# Side-chain chemistry in a nanobody designed against a phage baseplate protein

A binder that settles on a surface of strands and loops must displace water, fit the side chains it covers and compensate any polar groups it buries. That was the problem posed by the target here, the cyanophage baseplate Pam3 plug gp18 domain-containing protein from Stephanstirmvirinae.

The target sequence, possibly one domain of the protein, was: MSVWYLKSGEDVDVTYTVVLEGNTYDLRLKWIDRDESWQAYIGITGEDPSASFKITNGFDLLRPYKYMDGVPNGSLYAIDLVAIWGRVDYDNFGIDKRYRLVYFDSTETVTL

The starting nanobody (VHH) was: EVQLVESGGGLVQAGGSLRLSCVASGITVKHRILAWYRQPPGNERDWVATIIGDITKEADSVKGRFTVSRDNAKNTLYLQMNSLEPEDTATYYCWDAAHKIWGQGTLVTVSS

Predicted structure:
């Protein structure tokens, strides 16, 4: 059983290479001004992204895509480190910020 | 059936230390978003620290002085409070974000 932690960049458009459950993925995080939200793009390194989604708190961001190739089988959450209700915004998402992306291995039982 | 029970509060001199405990039942503290809040007399409840897995974050006002931790074997959340100041006087609560449940609180009084 393992709990994985994803760091997000402070830049408005950044790509990370991350290892999730033994596979290597590219994770792009981009601020979308029009939508006032962060967008994530994830796929196997070297390939086009297999999934994209708005980063919101409160649910597993990968749940709609678990049947797709190139998407990790675990759970991905934007964790509210202040533990009160709110939303992911421009200034409050990333390393050392209120909201941080956290990946839970597919063998974990997650209740948030 | 989910219950959180805080203990370890008391009267302490400025500069002293206390360790608060929050014993959980009905949930497992591992992989939960658990937090400490405090309510100073006559004021609103303020966030103090949050833990999930190995991720911790403390409020700026207590950073470097307070440390949140857990003991999975005892199903217990801790708050180690060092270098206490009179401004730290408050009722301290633990919080389970998933069930939106507070403990009963434990009073910490820091005398000058």
């Amino acid at each position: 059983m393992s709990v994985w932690y994803l760091k997000s960049g402070e830049d408005v458009d950044v790509t990370y290479t991350v290892v999730l459950e033994g596979n290597t993925y590219d994770l792009r995080l981009k601020w979308i001004d029009r939508d006032e939200s962060w967008q994530a793009y994830i796929g196997i390194t070297g390939e086009d992204p297999s999934a994209s989604f708005k980063i919101t708190n409160g649910f597993d961001l990968l749940r709609p895509y678990k049947y797709m190739d190139g998407v990790p089988n675990g759970s991905l959450y934007a964790i509210d480190l202040v533990a009160i209700w709110g939303r992911v915004d421009y200034d409050n998402f990333g390393i050392d910020k209120r909201y941080r992306l956290v990946y839970f291995d597919s063998t974990e039982t997650v209740t948030l | 059936e989910v219950q959180l029970v805080e203990s370890g509060g008391g009267l302490v001199q400025a500069g002293g230390s206390l360790r608060l405990s929050c014993v959980a039942s009905g949930i497992t503290v591992k992989h939960r978003i658990l937090a400490w809040y405090r309510q100073p007399p006559g004021n609103e409840r303020d966030w103090v620290a949050t833990i999930i897995g190995d991720i911790t974050k403390e409020a700026d006002s207590v950073k470097g002085r307070f440390t949140v931790s857990r003991d999975n074997a005892k199903n217990t959340l801790y708050l180690q409070m060092n270098s206490l100041e009179p401004e730290d006087t408050a009722t301290y609560y633990c919080w389970d974000a998933a069930h939106k449940i507070w403990g009963q609180g434990t009073l910490v009084t820091v005398s000058s």

All structures and binding outcomes described here were computational predictions, and none was measured. Each mutant was made from the current lead, the best design up to that point, and compared with it. The first lead was the starting nanobody, which could not be placed on the target with confidence. Numbering runs sequentially along each chain rather than by an antibody scheme, and residues belong to the nanobody unless marked as the target's.

1. T50P and I52L, both in CDR2, gave a mutant that scored below the starting design. Neither design had a reliable pose, so contacts could not explain the result. Proline restricts the backbone and removes an amide hydrogen, a possible cost that this pair did not isolate.

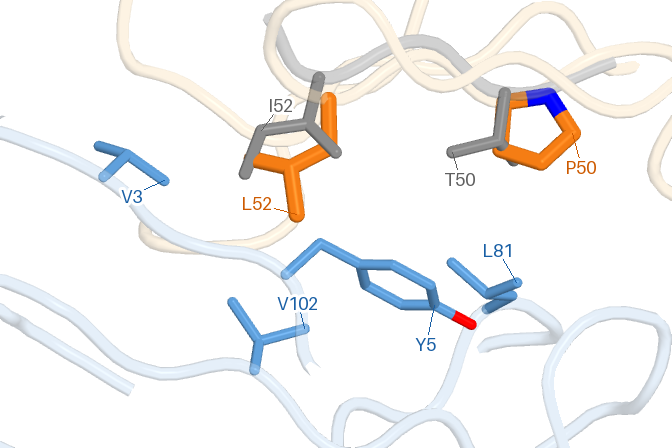
T50P and I52L near target V3, Y5, L81 and V102, with the old binder laid onto the new pose (old side chains gray, new ones orange, target residues blue). Dashes in these pictures mark polar contacts in a single prediction; the text follows the consensus of the predictions, so the two can differ.

2. With H31K in CDR1 and A98L in CDR3, predicted affinity fell. One change introduced a flexible positive side chain and the other added nonpolar bulk, but the binding geometry remained uncertain and neither could be singled out.

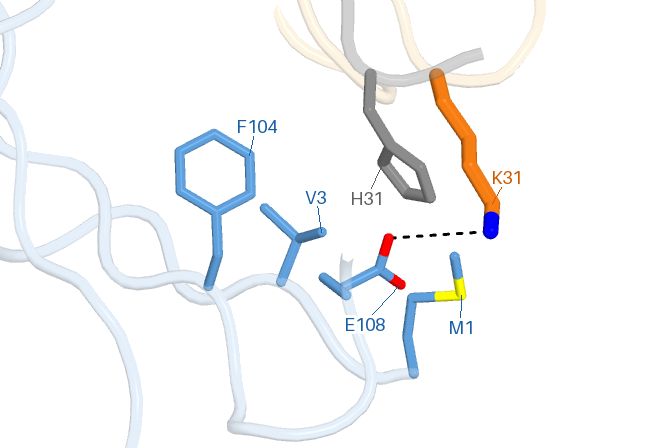
H31K with target M1, V3, F104 and E108.

3. G53L in CDR2 left the ranking about where it was. Replacing flexible glycine with a hydrophobic side chain produced no dependable pose, and the change was not kept.

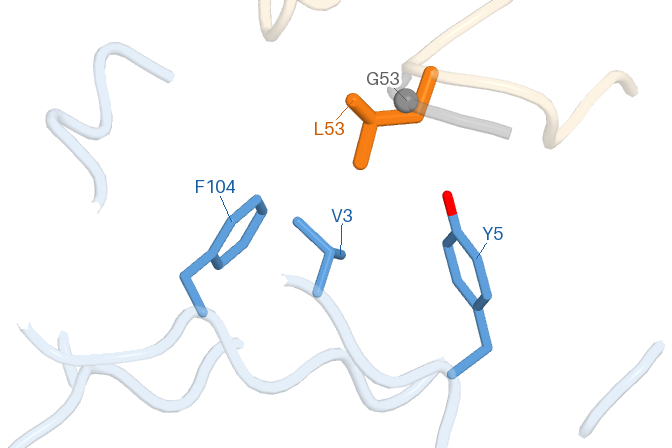
G53L with target V3, Y5 and F104.

4. I52L, made alone in CDR2, scored about level with the starting design, which remained the current lead. Placement was still unresolved. Because this isomer swap was neutral, the loss in mutant 1 probably involved the proline.

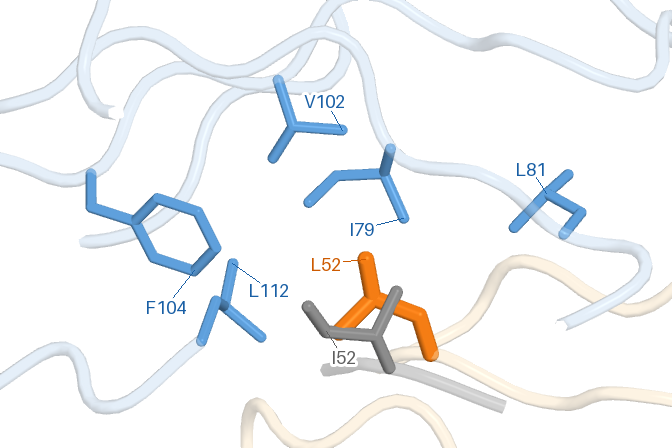
I52L with target I79, L81, V102, F104 and L112.

5. The CDR2 pair T50K and I52V underperformed in silico. It added a charge at one position and shortened a hydrophobic side chain at the other, with no trustworthy pose to show which mattered.

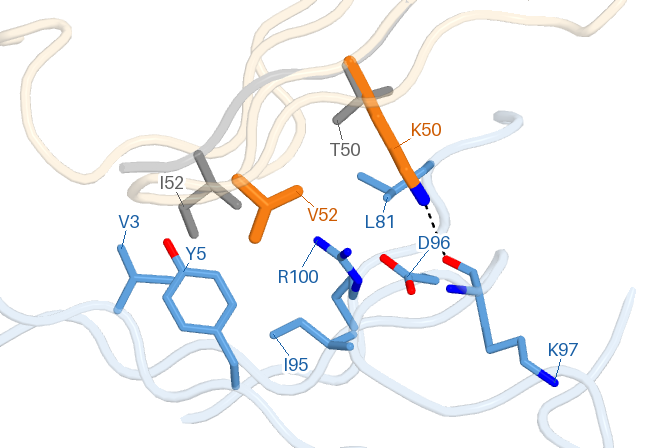
T50K and I52V, with the old binder laid onto the new pose, near target Y5, L81, D96 and R100.

6. I33L in CDR1 and I55L in CDR2 together outperformed the starting design in silico. A confident pose emerged, with L33 against target A83 and L55 against target Y5, L81 and R100. Leucine branches one carbon farther from the backbone than isoleucine, so the gain probably reflected shape more than hydrophobicity. The credit could not be divided, and both changes were carried forward.

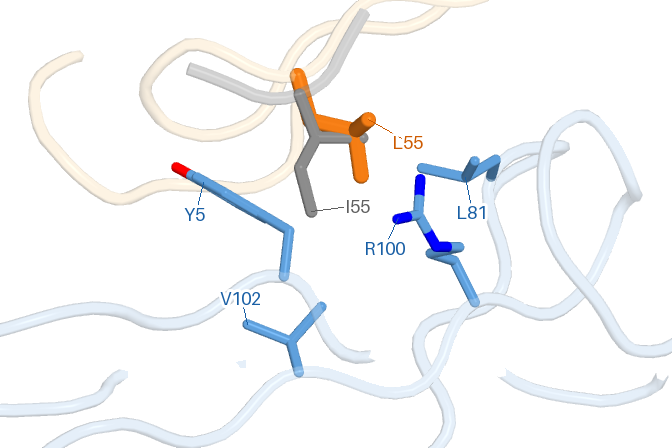
I55L with target Y5, L81, R100 and V102.

7. Combining T50Y and K57R in CDR2 made the design rank far worse than the current lead. T50 had touched target L81 and hydrogen-bonded to its backbone, while K57 had lain against target L81, K97 and R98 and bonded to the backbone of target D96. The mutant could no longer be placed reliably, perhaps because one or both larger side chains disturbed those bonds.

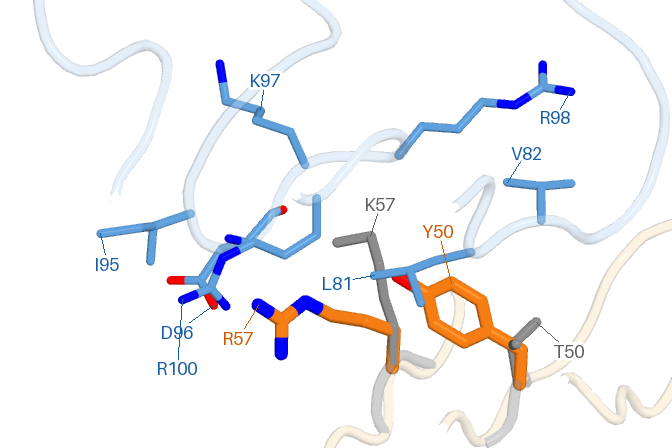
T50Y and K57R, with the mutant laid onto the earlier design's pose, near target L81, D96, K97 and R98.

8. T50P alone, in CDR2, lowered predicted affinity, and the pose again became uncertain. Proline could not supply threonine's hydrogen bond to the backbone of target L81 and may also have distorted the nanobody's own backbone. The result supported the earlier reading of mutant 1.

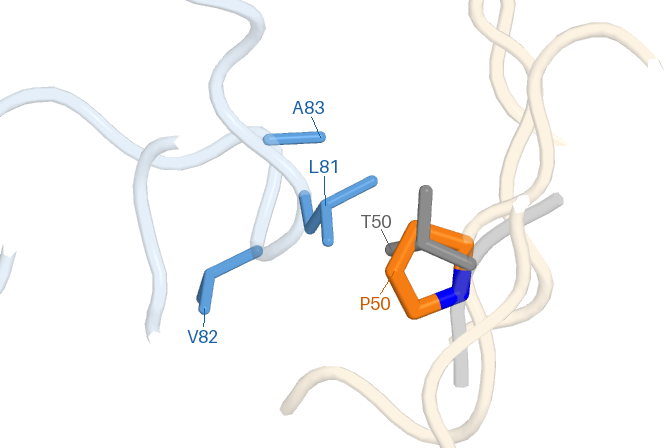
T50P with target L81, V82 and A83.

9. H99S in CDR3 scored above the current lead and was retained. Neither histidine nor serine touched the target consistently, so any effect was presumably indirect. Elsewhere, H31 gained contact with target T109 and a backbone-to-backbone hydrogen bond with target T111, while K57 lost contact with target K97.

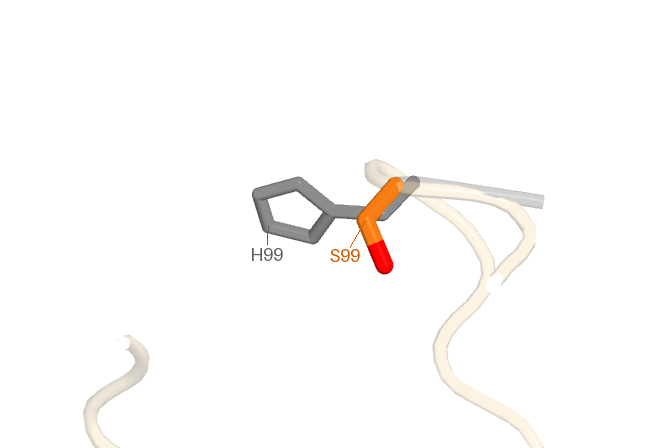
H99S, with no target residue close enough to be drawn.

10. When G53L and K57W were made together in CDR2, predicted affinity rose, and both joined the current lead. G53 had only grazed target M1, whereas L53 reached target F104, E108 and V110. W57 exchanged lysine's contact with target L81 and bond to the target D96 backbone for packing against target Y5 and V102, plus a hydrogen bond to that tyrosine. L33 also gained target I79, the hydrogen bond from framework Y37 moved from the backbone of target A83 to that of target L81, and T50 lost its own bond there. Greater nonpolar burial plausibly helped. G53L had been neutral in the starting design, so it may have needed the new context, or K57W may have supplied the gain.

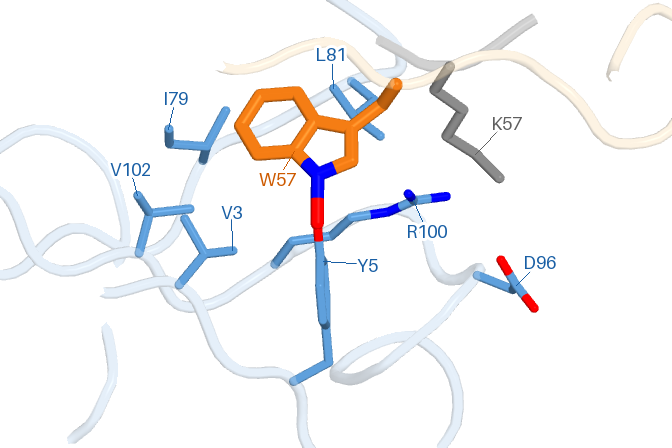
K57W with target Y5, L81, D96, R100 and V102.

11. The CDR2 mutant I52Y scored far below the current lead. Isoleucine had nestled against target F104, V110 and L112, and with tyrosine no credible pose remained. A long, rigid ring ending in a hydroxyl probably fitted poorly in that nonpolar space.

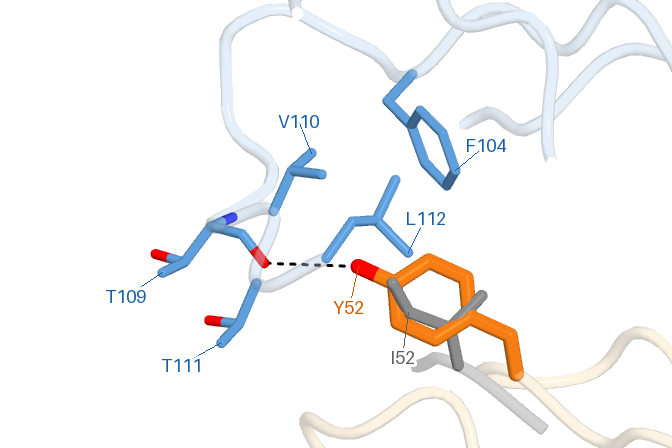
I52Y with target F104, V110 and L112.

12. With L33H in CDR1 and T50W in CDR2, predicted affinity fell sharply. H33 kept leucine's contact with target L112 but lost target I79, which W50 now touched in addition to target L81. Burying a polar imidazole or crowding in an indole could each have been costly, and their effects were not separated.

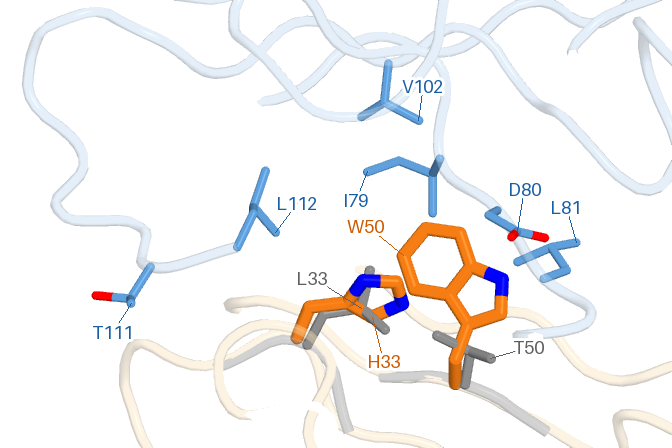
L33H and T50W with target I79, L81 and L112.

13. D54S in CDR2 ranked better and was carried forward. Aspartate had made no lasting contact, and serine only brushed target V3. However, L53 gained target V3 and W57 gained target L81, while I52 lost target V110 and L112. Removing a charge beside a nonpolar patch may have let the loop settle differently.

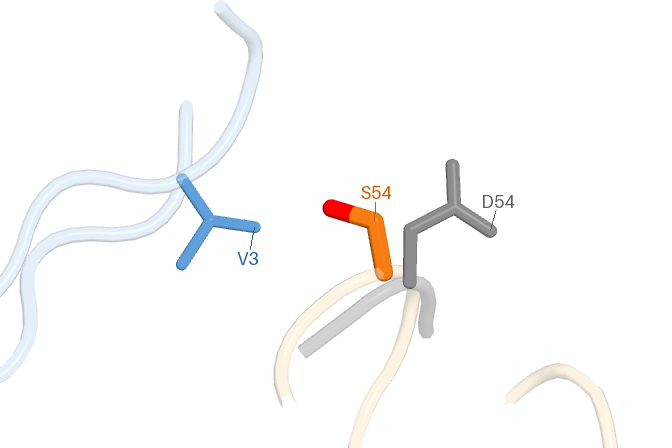
D54S with target V3.

14. R32V and L33I, adjacent in CDR1, underperformed by a wide margin in silico. Position 32 still met target T111, and position 33 still met target I79 and L112, so the local contacts did not explain the loss. In CDR2, L53 parted from target V3 and L55 from target V102, suggesting that the β-branched replacements might have shifted the wider fit.

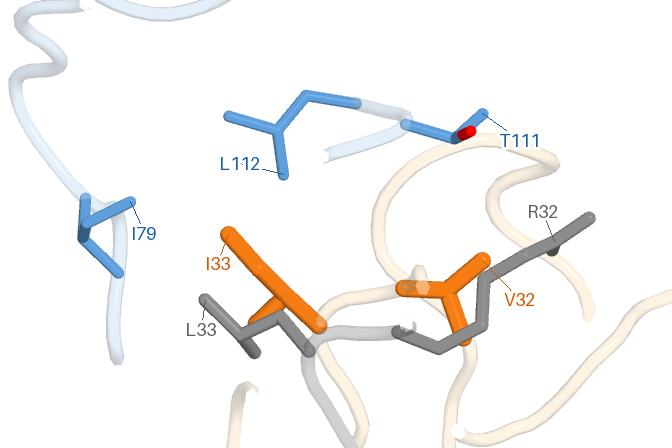
R32V and L33I with target I79, T111 and L112.

15. L55R in CDR2 ranked worse than the current lead. Leucine had covered target V3, Y5 and V102, of which arginine kept only the first. L53 also lost target V3, and W57 lost target L81. A charged group that prefers water seemed a poor match for this largely nonpolar strand surface.

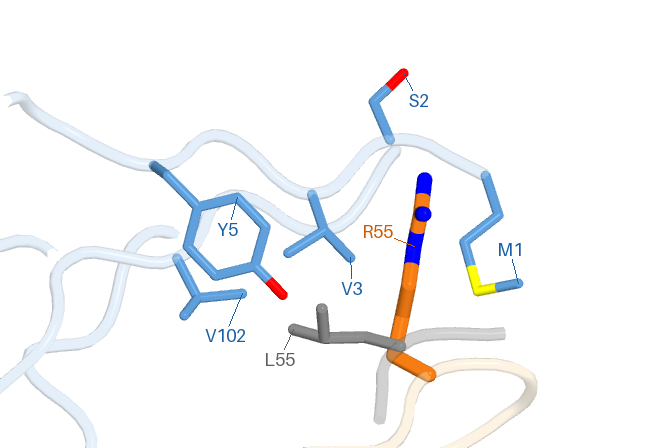
L55R with target M1, S2, V3, Y5 and V102.

16. L55G, at the same position, brought a large fall in predicted affinity. Glycine made only glancing contact with target V3 and none with target Y5 or V102. Together with mutant 15, this suggested that the position needed hydrophobic bulk, some of which arginine's aliphatic stem could still provide.

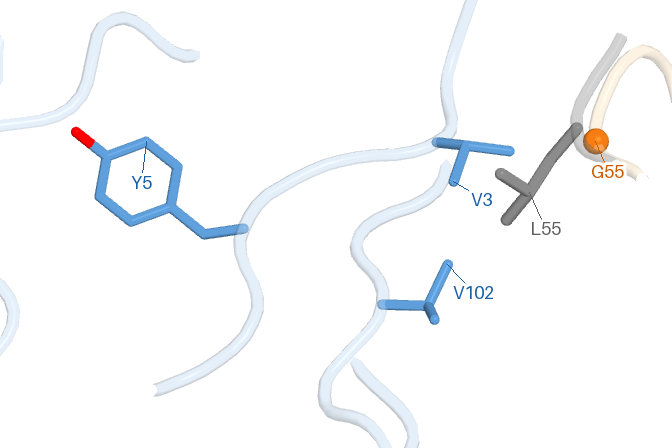
L55G with target V3, Y5 and V102.

17. A mutant carrying T50N and I52L in CDR2 scored far below the current lead. N50 stayed against target L81, and L52 kept target F104 while adding target L112, but L53 lost target V3 and W57 lost target V102. Asparagine's polar amide may have been unfavorable. However, I52L had been neutral only before a pose was established and could have contributed here.

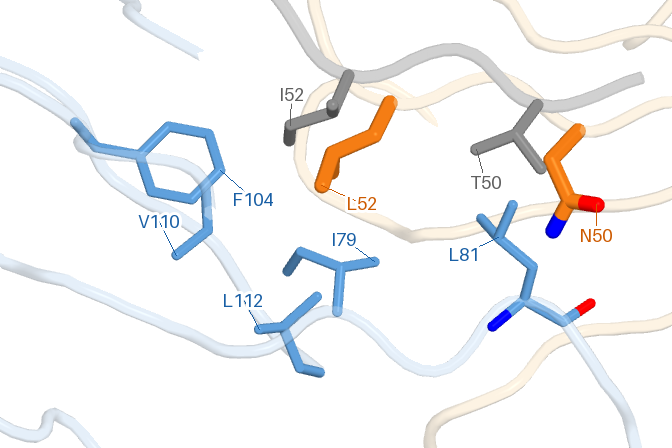
T50N and I52L with target I79, L81, F104, V110 and L112.

18. The CDR2 changes T50S and L53I lowered predicted affinity. Serine, lacking threonine's methyl group, scarcely reached target L81, and I53 kept target F104, E108 and V110 but lost target V3. Either loss could have mattered, and new contacts from I52 to target V110 and L112 evidently did not compensate.

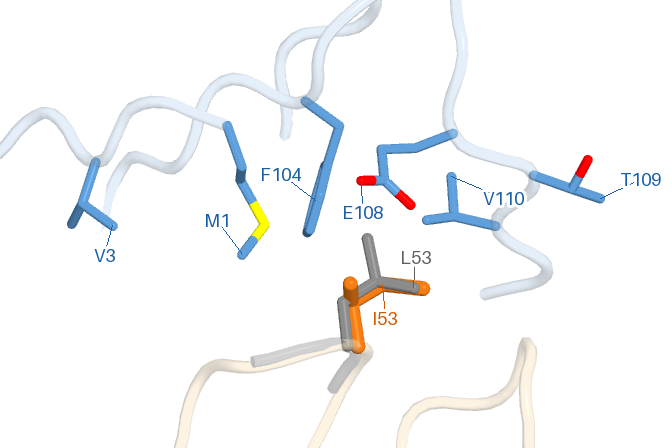
L53I with target V3, F104, E108 and V110.

19. L53H in CDR2 underperformed the current lead in silico. Histidine stayed against target F104 and hydrogen-bonded to the backbone of target T109, but gave up target V3, E108 and V110. H31 meanwhile lost its own bond to the target T109 backbone, so the mutant appeared to sacrifice packing merely to exchange one hydrogen bond for another.

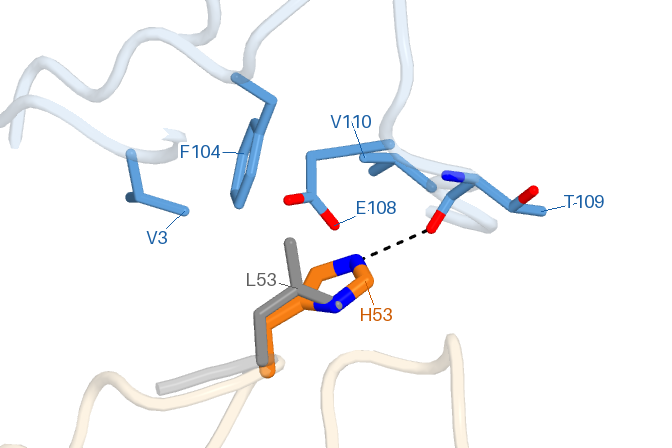
L53H with target V3, F104, E108, T109 and V110.

The best design overall was mutant 13, which carried I33L, G53L, D54S, I55L, K57W and H99S. It ranked far better than the starting nanobody, and its interface was predicted with moderate confidence.

Its sequence was: EVQLVESGGGLVQAGGSLRLSCVASGITVKHRLLAWYRQPPGNERDWVATIILSLTWEADSVKGRFTVSRDNAKNTLYLQMNSLEPEDTATYYCWDAASKIWGQGTLVTVSS

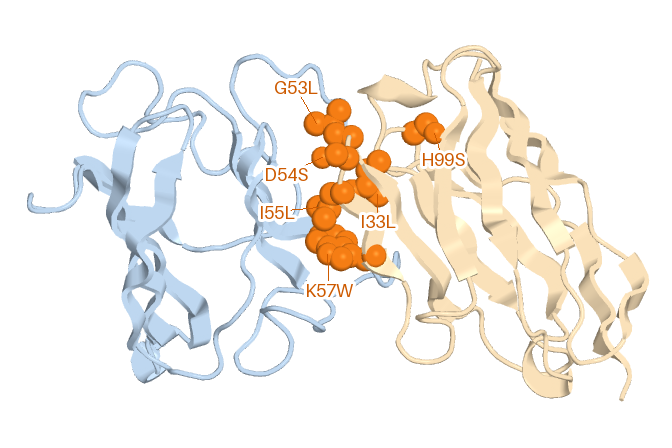
The whole final complex, with the target pale blue, the nanobody pale orange and side chains that differ from the start shown as orange spheres.

The predictions favored a mainly hydrophobic CDR2 laid across the target's strands. I52 met target F104, L53 spanned target V3, F104, E108 and V110, L55 covered target V3, Y5 and V102, and W57 lay against target Y5, L81, R100 and V102. The target loop from L81 to A83 was held by T50, W95 and the framework aromatics Y37, W47 and W102. H31, R32, L33 and A98 engaged the target's C-terminal tail, with L33 also reaching target I79. Hydrogen bonds from H31 and Y37 to the target backbone supplemented this packing. D60 remained near the like-charged target D96, a possible liability that was never tested directly.

In side-chain terms, the predictions favored leucine at 33, 53 and 55, isoleucine at 52, tryptophan at 57 and threonine at 50, with small, neutral serines at the peripheral positions 54 and 99. The preferences at 33 and 57, and most of those at 50, rested on paired changes and were less certain. The clearest things to avoid were proline at 50, tyrosine at 52, histidine at 53, and arginine or glycine at 55. Overall, the modelled site favored closely fitted nonpolar side chains, to the point that even leucine and isoleucine could not be assumed interchangeable.